# Fitting a nanobody to a Fusibacter thioredoxin family protein

The surface covered by this nanobody is a patch of loops and neighboring helices on a thioredoxin family protein from an unclassified Fusibacter. It mixes nonpolar side chains with lysines and with backbone groups available for hydrogen bonding.

Target sequence: MMRKLSVLGSGCKKCNDLEASVKNIAAAKQWDVEIEKITDYPTILGMGVIKTPALALDGKILFSGLLPSEKKLEKLLEKHF

Starting nanobody: DVQLVESGGGSVQAGGSLRLSCAASGKVLRTYMIGWFRQAPGKEREGVAAGRLADGKRYYADSVKGRFTVSLDNAENTVYLQMNSLKPEDTALYYCAAQPDEDDDDVEDYNNMYWGQGTQVTVSS

Predicted starting complex, target first:
């Protein structure tokens, strides 16, 4: 089953760092997952996020408004793969 | 801790206006991103407007753009949602929500949003 990770946010260092961390983890773990970036704030707000960066899995928000360390992010994501 | 109390809901005919208030505790307006969300029966909660005092930026979902205005009053420690040109599809339970602008030094839980109790808005045709 193909899962989709959506990185929410644009134009900020934390947003770019989150995207890089997600890609690094997925590659290192060899997960079969689609990674997309959503930058349209009205869309982000409609998804239930008021502060970026945020990460969603299959449209469900995992966290918002902070950037976990790559180690913590890996542990969080492992619960879903 | 953060406390948010919504008020100002009610019933109004389509085309009418309402102003919602969210009384916030402490220094929430100065240090948090504040947003308004809504949830209609049988639907998922959606964000409709957001902003913060520090940078004056305001954000709106496409469904309410041009009709809703969020404002923050630091002196009253209150967030407002002015809702104009109301439509029946705006009928929902409206929530005020707050999220810290700055990261905590030691974060163990990534669910760091605070919610009010909600105030009902009903728009009849």
């Amino acid at each position: 089953m193909m899962r989709k990770l959506s990185v929410l946010g644009s134009g900020c260092k934390k947003c770019n760092d989150l995207e890089a961390s997600v890609k690094n983890i997925a590659a290192a773990k060899q997960w079969d997952v689609e990674i997309e970036k959503i930058t349209d704030y009205p869309t982000i707000l409609g998804m239930g996020v008021i502060k970026t960066p945020a990460l969603a899995l299959d449209g469900k928000i995992l966290f918002s408004g902070l950037l976990p360390s790559e180690k913590k992010l890996e542990k969080l994501l492992e619960k879903h793969f | 801790d953060v406390q948010l109390v919504e008020s100002g809901g009610g019933s109004v005919q389509a085309g009418g206006s309402l102003r919602l208030s969210c009384a916030a505790s402490g220094k929430v307006l100065r240090t948090y991103m504040i947003g308004w969300f809504r949830q209609a029966p049988g639907k998922e909660r959606e964000g409709v407007a957001a902003g913060r005092l520090a940078d004056g930026k305001r954000y709106y979902a496409d469904s309410v753009k041009g009709r809703f205005t969020v404002s923050l009053d630091n002196a009253e420690n209150t967030v407002y949602l002015q809702m104009n040109s109301l439509k029946p599809e705006d009928t929902a339970l409206y929530y005020c929500a707050a999220q810290p602008d700055e990261d905590d030094d030691d974060v163990e839980d990534y669910n760091n949003m605070y919610w009010g109790q909600g105030t009902q808005v009903t728009v009849s045709s």

Every complex described here is predicted, and every outcome is computed from its modelled interface rather than measured. Residues are numbered sequentially along each chain, not by an antibody scheme, and belong to the binder unless assigned to the target. Each step is compared with the parent sequence, the best design up to that point.

In the starting model, M33, F37, A50, Q99 and M113 gather around target I50. Framework G47 forms a backbone-to-backbone hydrogen bond with target L45, while CDR3 reaches target K14, K51, S64 and L66.

## 1. A97→T, D103→Y, N112→R

These changes all fall in CDR3, where D103 forms a salt bridge with target K14, A97 grazes target I50, and N112 brushes target S64 and L66. The result is a predicted loss, and the parent sequence stays. The model cannot place the variant reliably. Removing an acid and adding a base near a lysine-bearing surface may contribute.

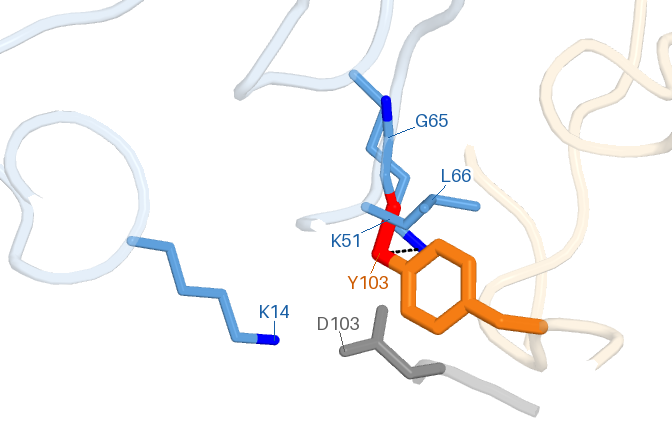
D103→Y, with the old side chain in gray, the new one in orange, and target K14, K51, G65 and L66 in blue. These views use one predicted model apiece and draw its polar contacts as dashes; the text goes by what most predictions agree on, which may be fewer bonds.

## 2. Q99→W, D103→E, M113→L

In CDR3, Q99 rests against target I50 and K51 and hydrogen-bonds to target S64. D103 pairs with target K14, and M113 leans on target I50. The combination is computed to be strongly unfavorable and yields no dependable complex. Tryptophan may be too bulky here and cannot reproduce glutamine's amide bonding, though its effect is not isolated.

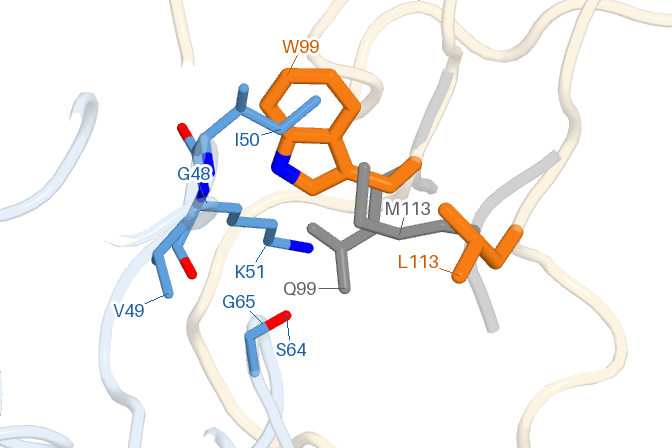
Q99→W and M113→L overlaid on the parent's pose, near target I50, K51 and S64.

## 3. Y59→A, Y110→I

Y59 in CDR2 meets target Y41, while Y110 in CDR3 spans target F63, L66 and P68. Predicted binding is about the same, so the parent sequence is retained. A59 still reaches target Y41, and I110 keeps only target F63. Neither aromatic ring appears essential.

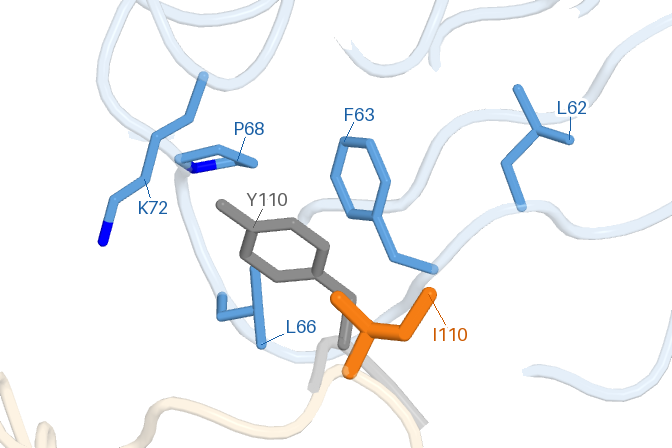
Y110→I beside target F63, L66 and P68.

## 4. M33→V

M33 in CDR1 lies against target I50. This change brings a predicted gain, and V33 enters the parent sequence. Valine holds the contact with target I50 and adds one with target K51. Its compact, branched side chain probably fits this space better than the long, flexible methionine.

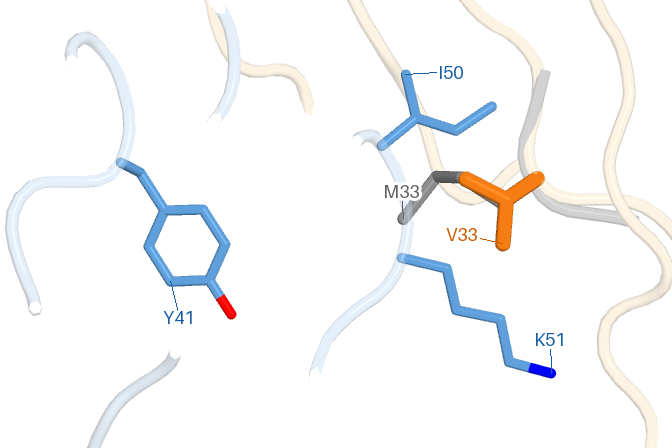
M33→V with target Y41, I50 and K51.

## 5. D105→V

D105 in CDR3 only skims target L67 and P68. The change is computed to be roughly neutral and is not kept. V105 has no lasting contact, while Y110 gains a hydrogen bond to the backbone of target K72. In this parent sequence, position 105 seems too loosely engaged for its charge to matter.

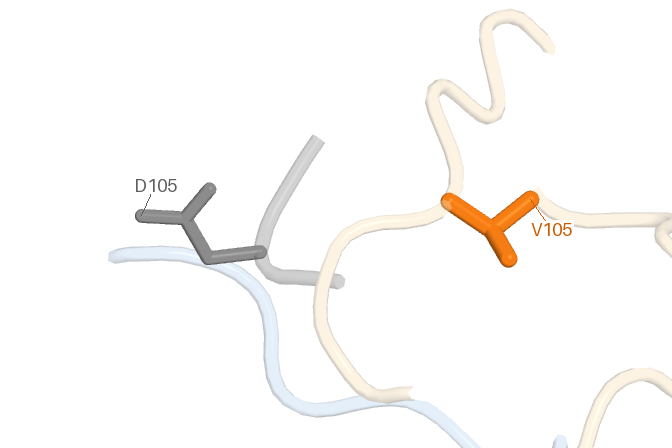
D105→V, with the earlier binder overlaid on the new pose and no target residue near enough to draw.

## 6. V33→L, D104→E, Y110→N

V33 contacts target I50 and K51. In CDR3, D104 brushes target L66 and Y110 rests on target F63. By the model, this variant is much less likely to bind. L33 keeps valine's partners, E104 makes no steady contact, and N110 shifts to target L66. Elsewhere, A50 and Q99 lose target I50, and Q99 loses its bond to the backbone of target S64. The larger leucine may displace these neighbors, although the CDR3 changes could also be responsible.

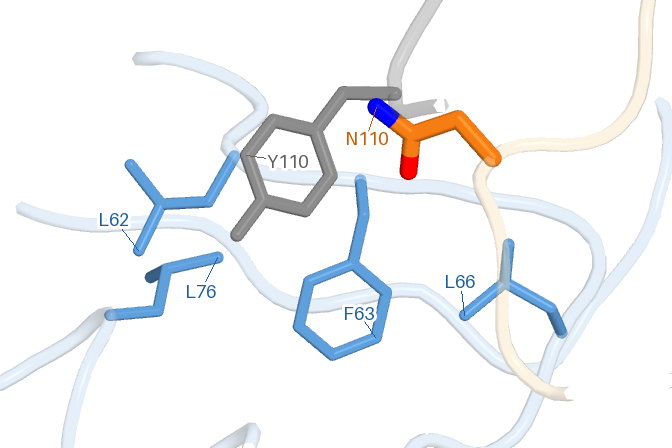
Y110→N among target L62, F63, L66 and L76.

## 7. V28→S, P100→L, E102→T

V28 in CDR1 has no regular partner on the target, while P100 and E102 in CDR3 hydrogen-bond to target K51 through their backbones. The set is computed to be favorable, and all three changes are carried forward.

S28 stays out of contact, and L100 and T102 keep the backbone bonds. The differences arise nearby: D105 settles against target L66, N112 bonds to the backbone of target S64, and D103 trades its salt bridge with target K14 for a hydrogen bond from its own backbone. This suggests that CDR3 is reseated, though no single change can take the credit.

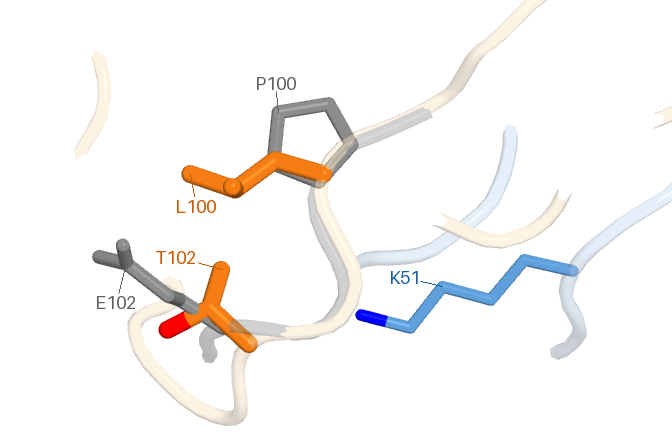
E102→T and P100→L beside target K51.

## 8. G35→A, D105→M, N112→D

G35 in CDR1 grazes target I50, and N112 bonds to the backbone of target S64. D105 now forms a salt bridge with target K14, lies against target L66 and L67, and hydrogen-bonds to the latter's backbone. A large predicted loss follows, with no credible docking arrangement. Methionine cannot replace aspartate's polar interactions, a plausible cause, and the methyl added at position 35 may crowd the interface.

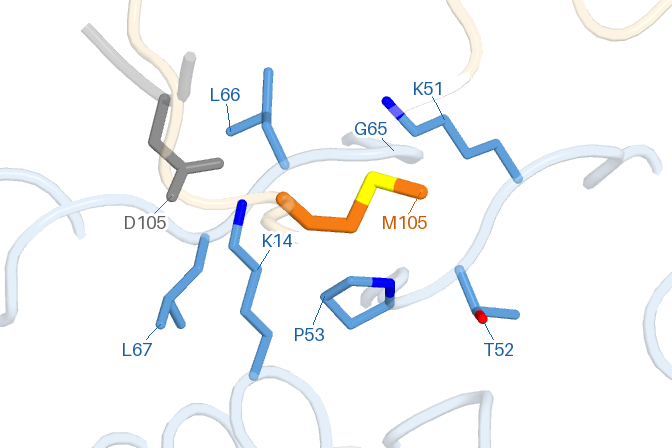
D105→M overlaid on the parent's pose, near target K14, L66 and L67.

## 9. V107→D, Y110→A

V107 in CDR3 lightly touches target L66 and K72, and Y110 covers target F63, L66 and P68. The model finds binding about equally likely, and neither change is adopted. D107 leaves the interface, A110 just reaches target S64 and L66, and N112 loses its bond to the backbone of target S64. N111 takes over that bond and meets target F63 and L66, which may compensate for the missing ring.

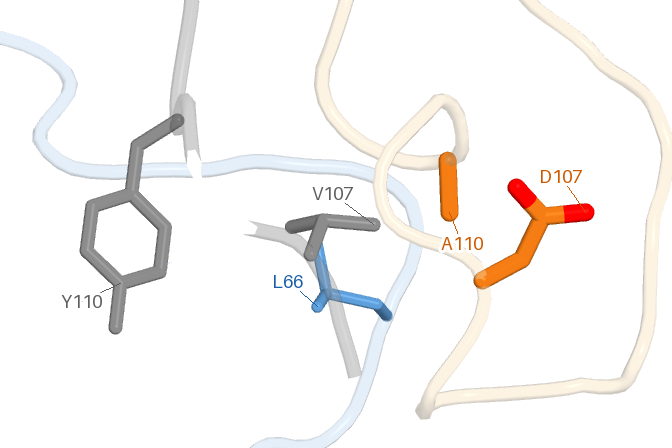
Y110→A and V107→D with target L66, the earlier binder overlaid on the new pose.

## 10. I34→L, G35→T, L100→I

I34 and G35 in CDR1 sit at the fringe of target I50, while the backbone of L100 bonds to target K51. Together the changes are computed to be highly unfavorable. No trustworthy complex emerges, so contacts cannot explain the result. As in step 8, a side chain at position 35 may lack room.

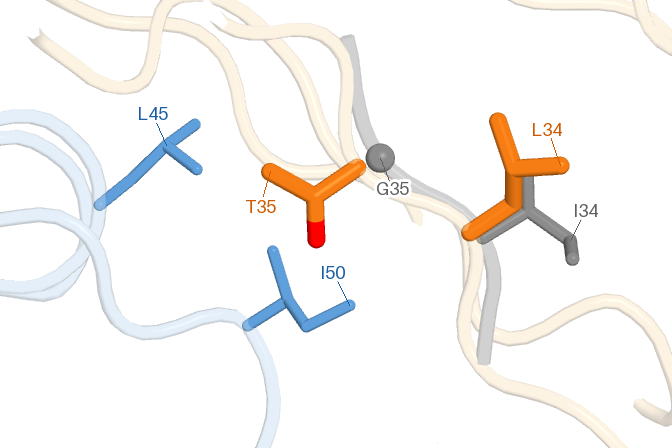
G35→T and I34→L overlaid on the parent's pose, with target L45 and I50.

## 11. V33→I, I34→V, D101→G

V33 presses on target I50 and K51, which I34 and CDR3's D101, respectively, only graze. The predicted loss is large. I33 and G101 keep similar contacts, and V34 drifts clear. Farther away, Q99 loses a hydrogen bond to target S64, and D105 loses both target L66 and its bond to the backbone of target L67. Glycine may loosen CDR3, or the extra bulk at position 33 may shift it.

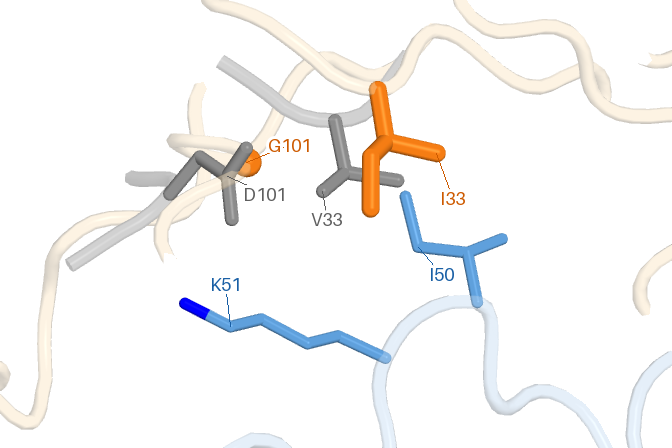
V33→I and D101→G next to target I50 and K51.

## 12. Y110→A, N111→G

Y110 lies across target F63, L66 and P68, whereas its CDR3 neighbor N111 has no steady partner. The variant is more likely to bind, by the model, and becomes the parent sequence.

A110 sits on target L66, and G111 skims target S64, G65 and L66. The hydrogen bonds from L100 to target K51 and from N112 to target S64 disappear, as does a salt bridge between D106 and target K72, so contacts alone do not explain the gain. Adjacent small residues may let the loop lie against the target with less strain.

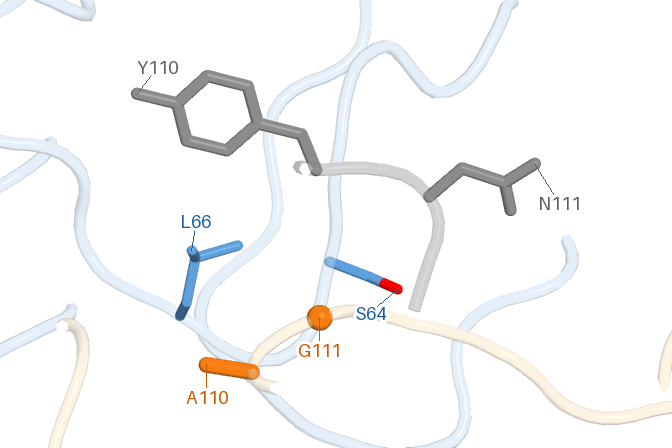
Y110→A and N111→G near target S64 and L66, the earlier binder overlaid on the new pose.

## 13. I34→L, D105→V

I34 makes marginal contact with target I50, while D105 engages target K14, L66 and L67. The pair is computed to be unfavorable and is dropped. L34 remains marginal. V105 touches target L67 but forms neither the salt bridge nor the hydrogen bond. A110 also loses target L66, although D103 gains packing against target K14. The contrast with step 5 suggests that aspartate matters once the loop presents it to polar partners, but I34→L may share the blame.

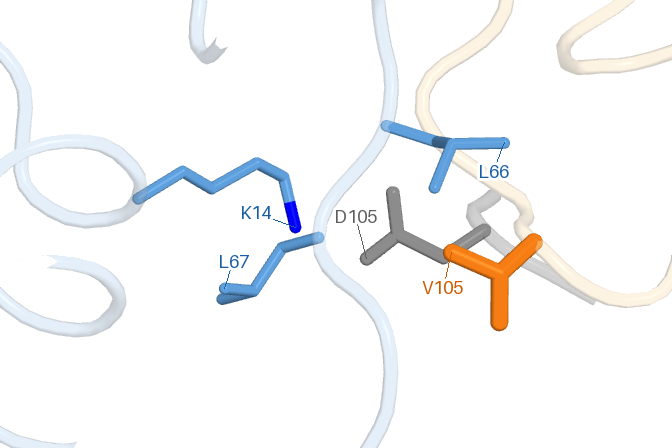
D105→V with target K14, L66 and L67.

## 14. A110→Y

A110 rests on target L66, and this change restores the starting tyrosine. By the model, binding becomes less likely, so alanine stays. Y110 keeps target L66 and adds a hydrogen bond to the backbone of target L67, while Q99 and D103 gain packing on target K51 and K14, respectively. However, Q99 loses a hydrogen bond to target S64, and target K14 loses its bond to D103 and its salt bridge with D105. Beside G111, the large ring apparently makes its own contacts at the expense of the loop's polar anchors.

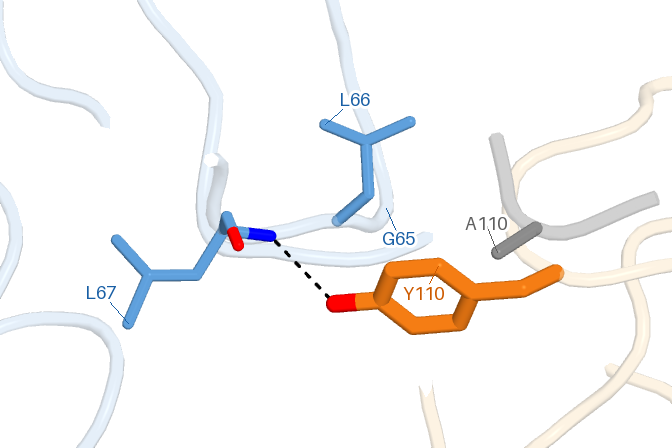
A110→Y beside target G65, L66 and L67.

## 15. A50→V

A50 in CDR2 abuts target I50. Enlarging it produces a predicted loss. V50 reaches target L45 as well as target I50, but V33 no longer contacts target K51. The added methyl groups probably overfill a snug cluster and nudge the target out of position.

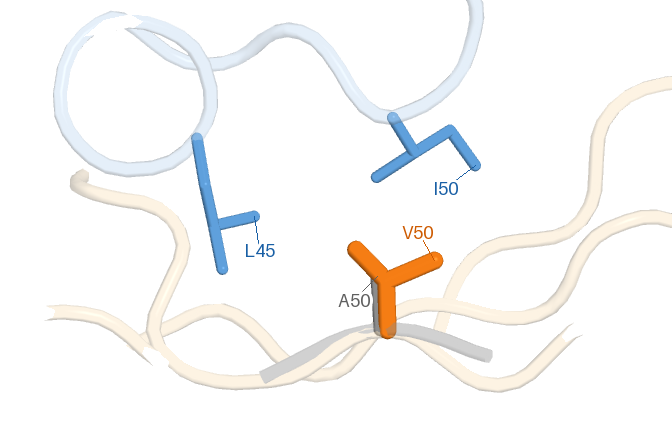
Binder A50→V with target L45 and I50.

## 16. Q99→S, D103→Q, A110→I

Q99 touches target I50 and bonds to the side chain and backbone of target S64. The backbone of D103 bonds to target K14, and A110 meets target L66. The model rates this variant far less likely to bind and finds no convincing placement. Serine may be too short to span glutamine's partners, and isoleucine may crowd position 110.

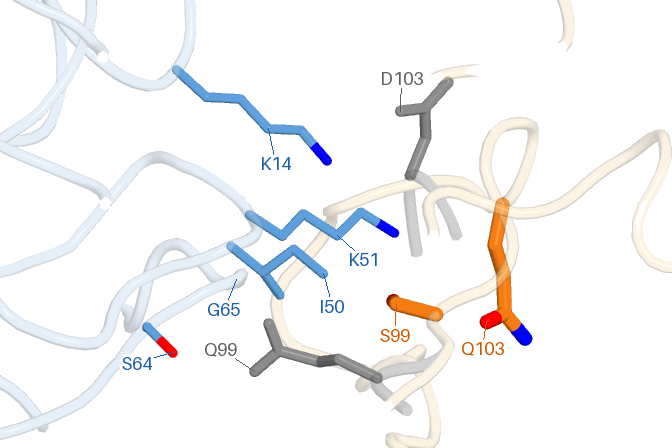
Q99→S and D103→Q with target K14, I50, K51 and S64.

## 17. V33→G, I34→L

In CDR1, V33 fits against target I50 and K51, while I34 scarcely reaches target I50. The outcome is a large predicted loss, with the binder's orientation left uncertain. Glycine probably leaves a gap beside target I50. I34→L also occurs in the losses of steps 10 and 13, so it may contribute.

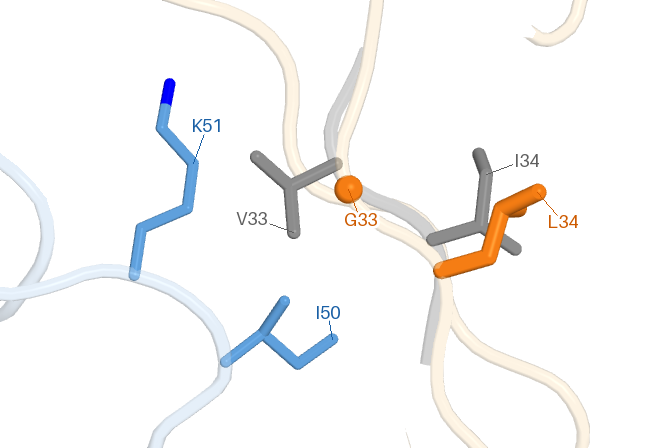
V33→G and I34→L near target I50 and K51.

## 18. D101→P, D103→Q, D104→E

In this acidic stretch of CDR3, D101 brushes target K51, D103 bonds through its backbone to target K14, and D104 grazes that same lysine. The changes are computed to be strongly unfavorable, and the parent sequence stands. There is no reliable complex to inspect. Proline's restricted backbone, or the reduced negative charge near the target lysines, could be the cause.

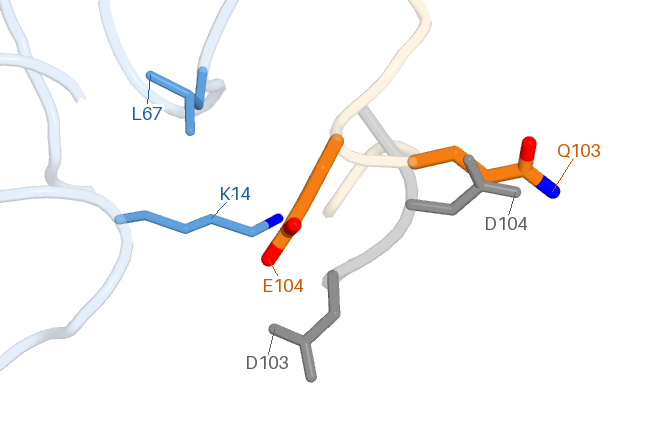
D104→E and D103→Q overlaid on the parent's pose, with target K14 and L67.

## The resulting design and what the target favors

The best design is that of step 12. It carries V28→S, M33→V, P100→L, E102→T, Y110→A and N111→G, shows a large predicted gain over the start, and has a confidently modelled interface.

Final sequence: DVQLVESGGGSVQAGGSLRLSCAASGKSLRTYVIGWFRQAPGKEREGVAAGRLADGKRYYADSVKGRFTVSLDNAENTVYLQMNSLKPEDTALYYCAAQLDTDDDDVEDAGNMYWGQGTQVTVSS

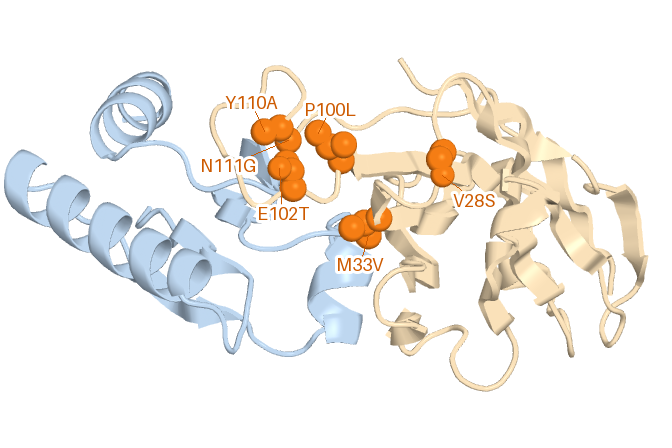
The whole final complex, with the target in pale blue, the binder in pale orange, and side chains that differ from the start as orange spheres.

The predictions favor a close-fitting, largely nonpolar cup around target I50, made of V33, F37, A50, Q99 and M113. Size matters here: single changes favor valine over methionine at position 33 and alanine over valine at position 50. Alongside the cup, G47 pairs with the backbone of target L45, and Y59 meets target Y41, although its ring appears dispensable.

In CDR3, the favored models use polar anchors. Glutamine at 99 bonds to target S64, the backbones of T102 and D103 hold target K51 and K14, and aspartate at 105 links target K14 with the backbone of target L67. Near target L66, the predictions prefer small residues, with alanine at 110 beside glycine at 111.

They argue against added bulk at position 50 and against tyrosine at 110 next to G111. Less directly, because the changes come in groups, they also discourage replacing V33, I34, G35, Q99, D101, D103, D104 or an engaged D105. In these models, a new contact seldom pays if it disturbs the fit around target I50 or the polar anchors of CDR3.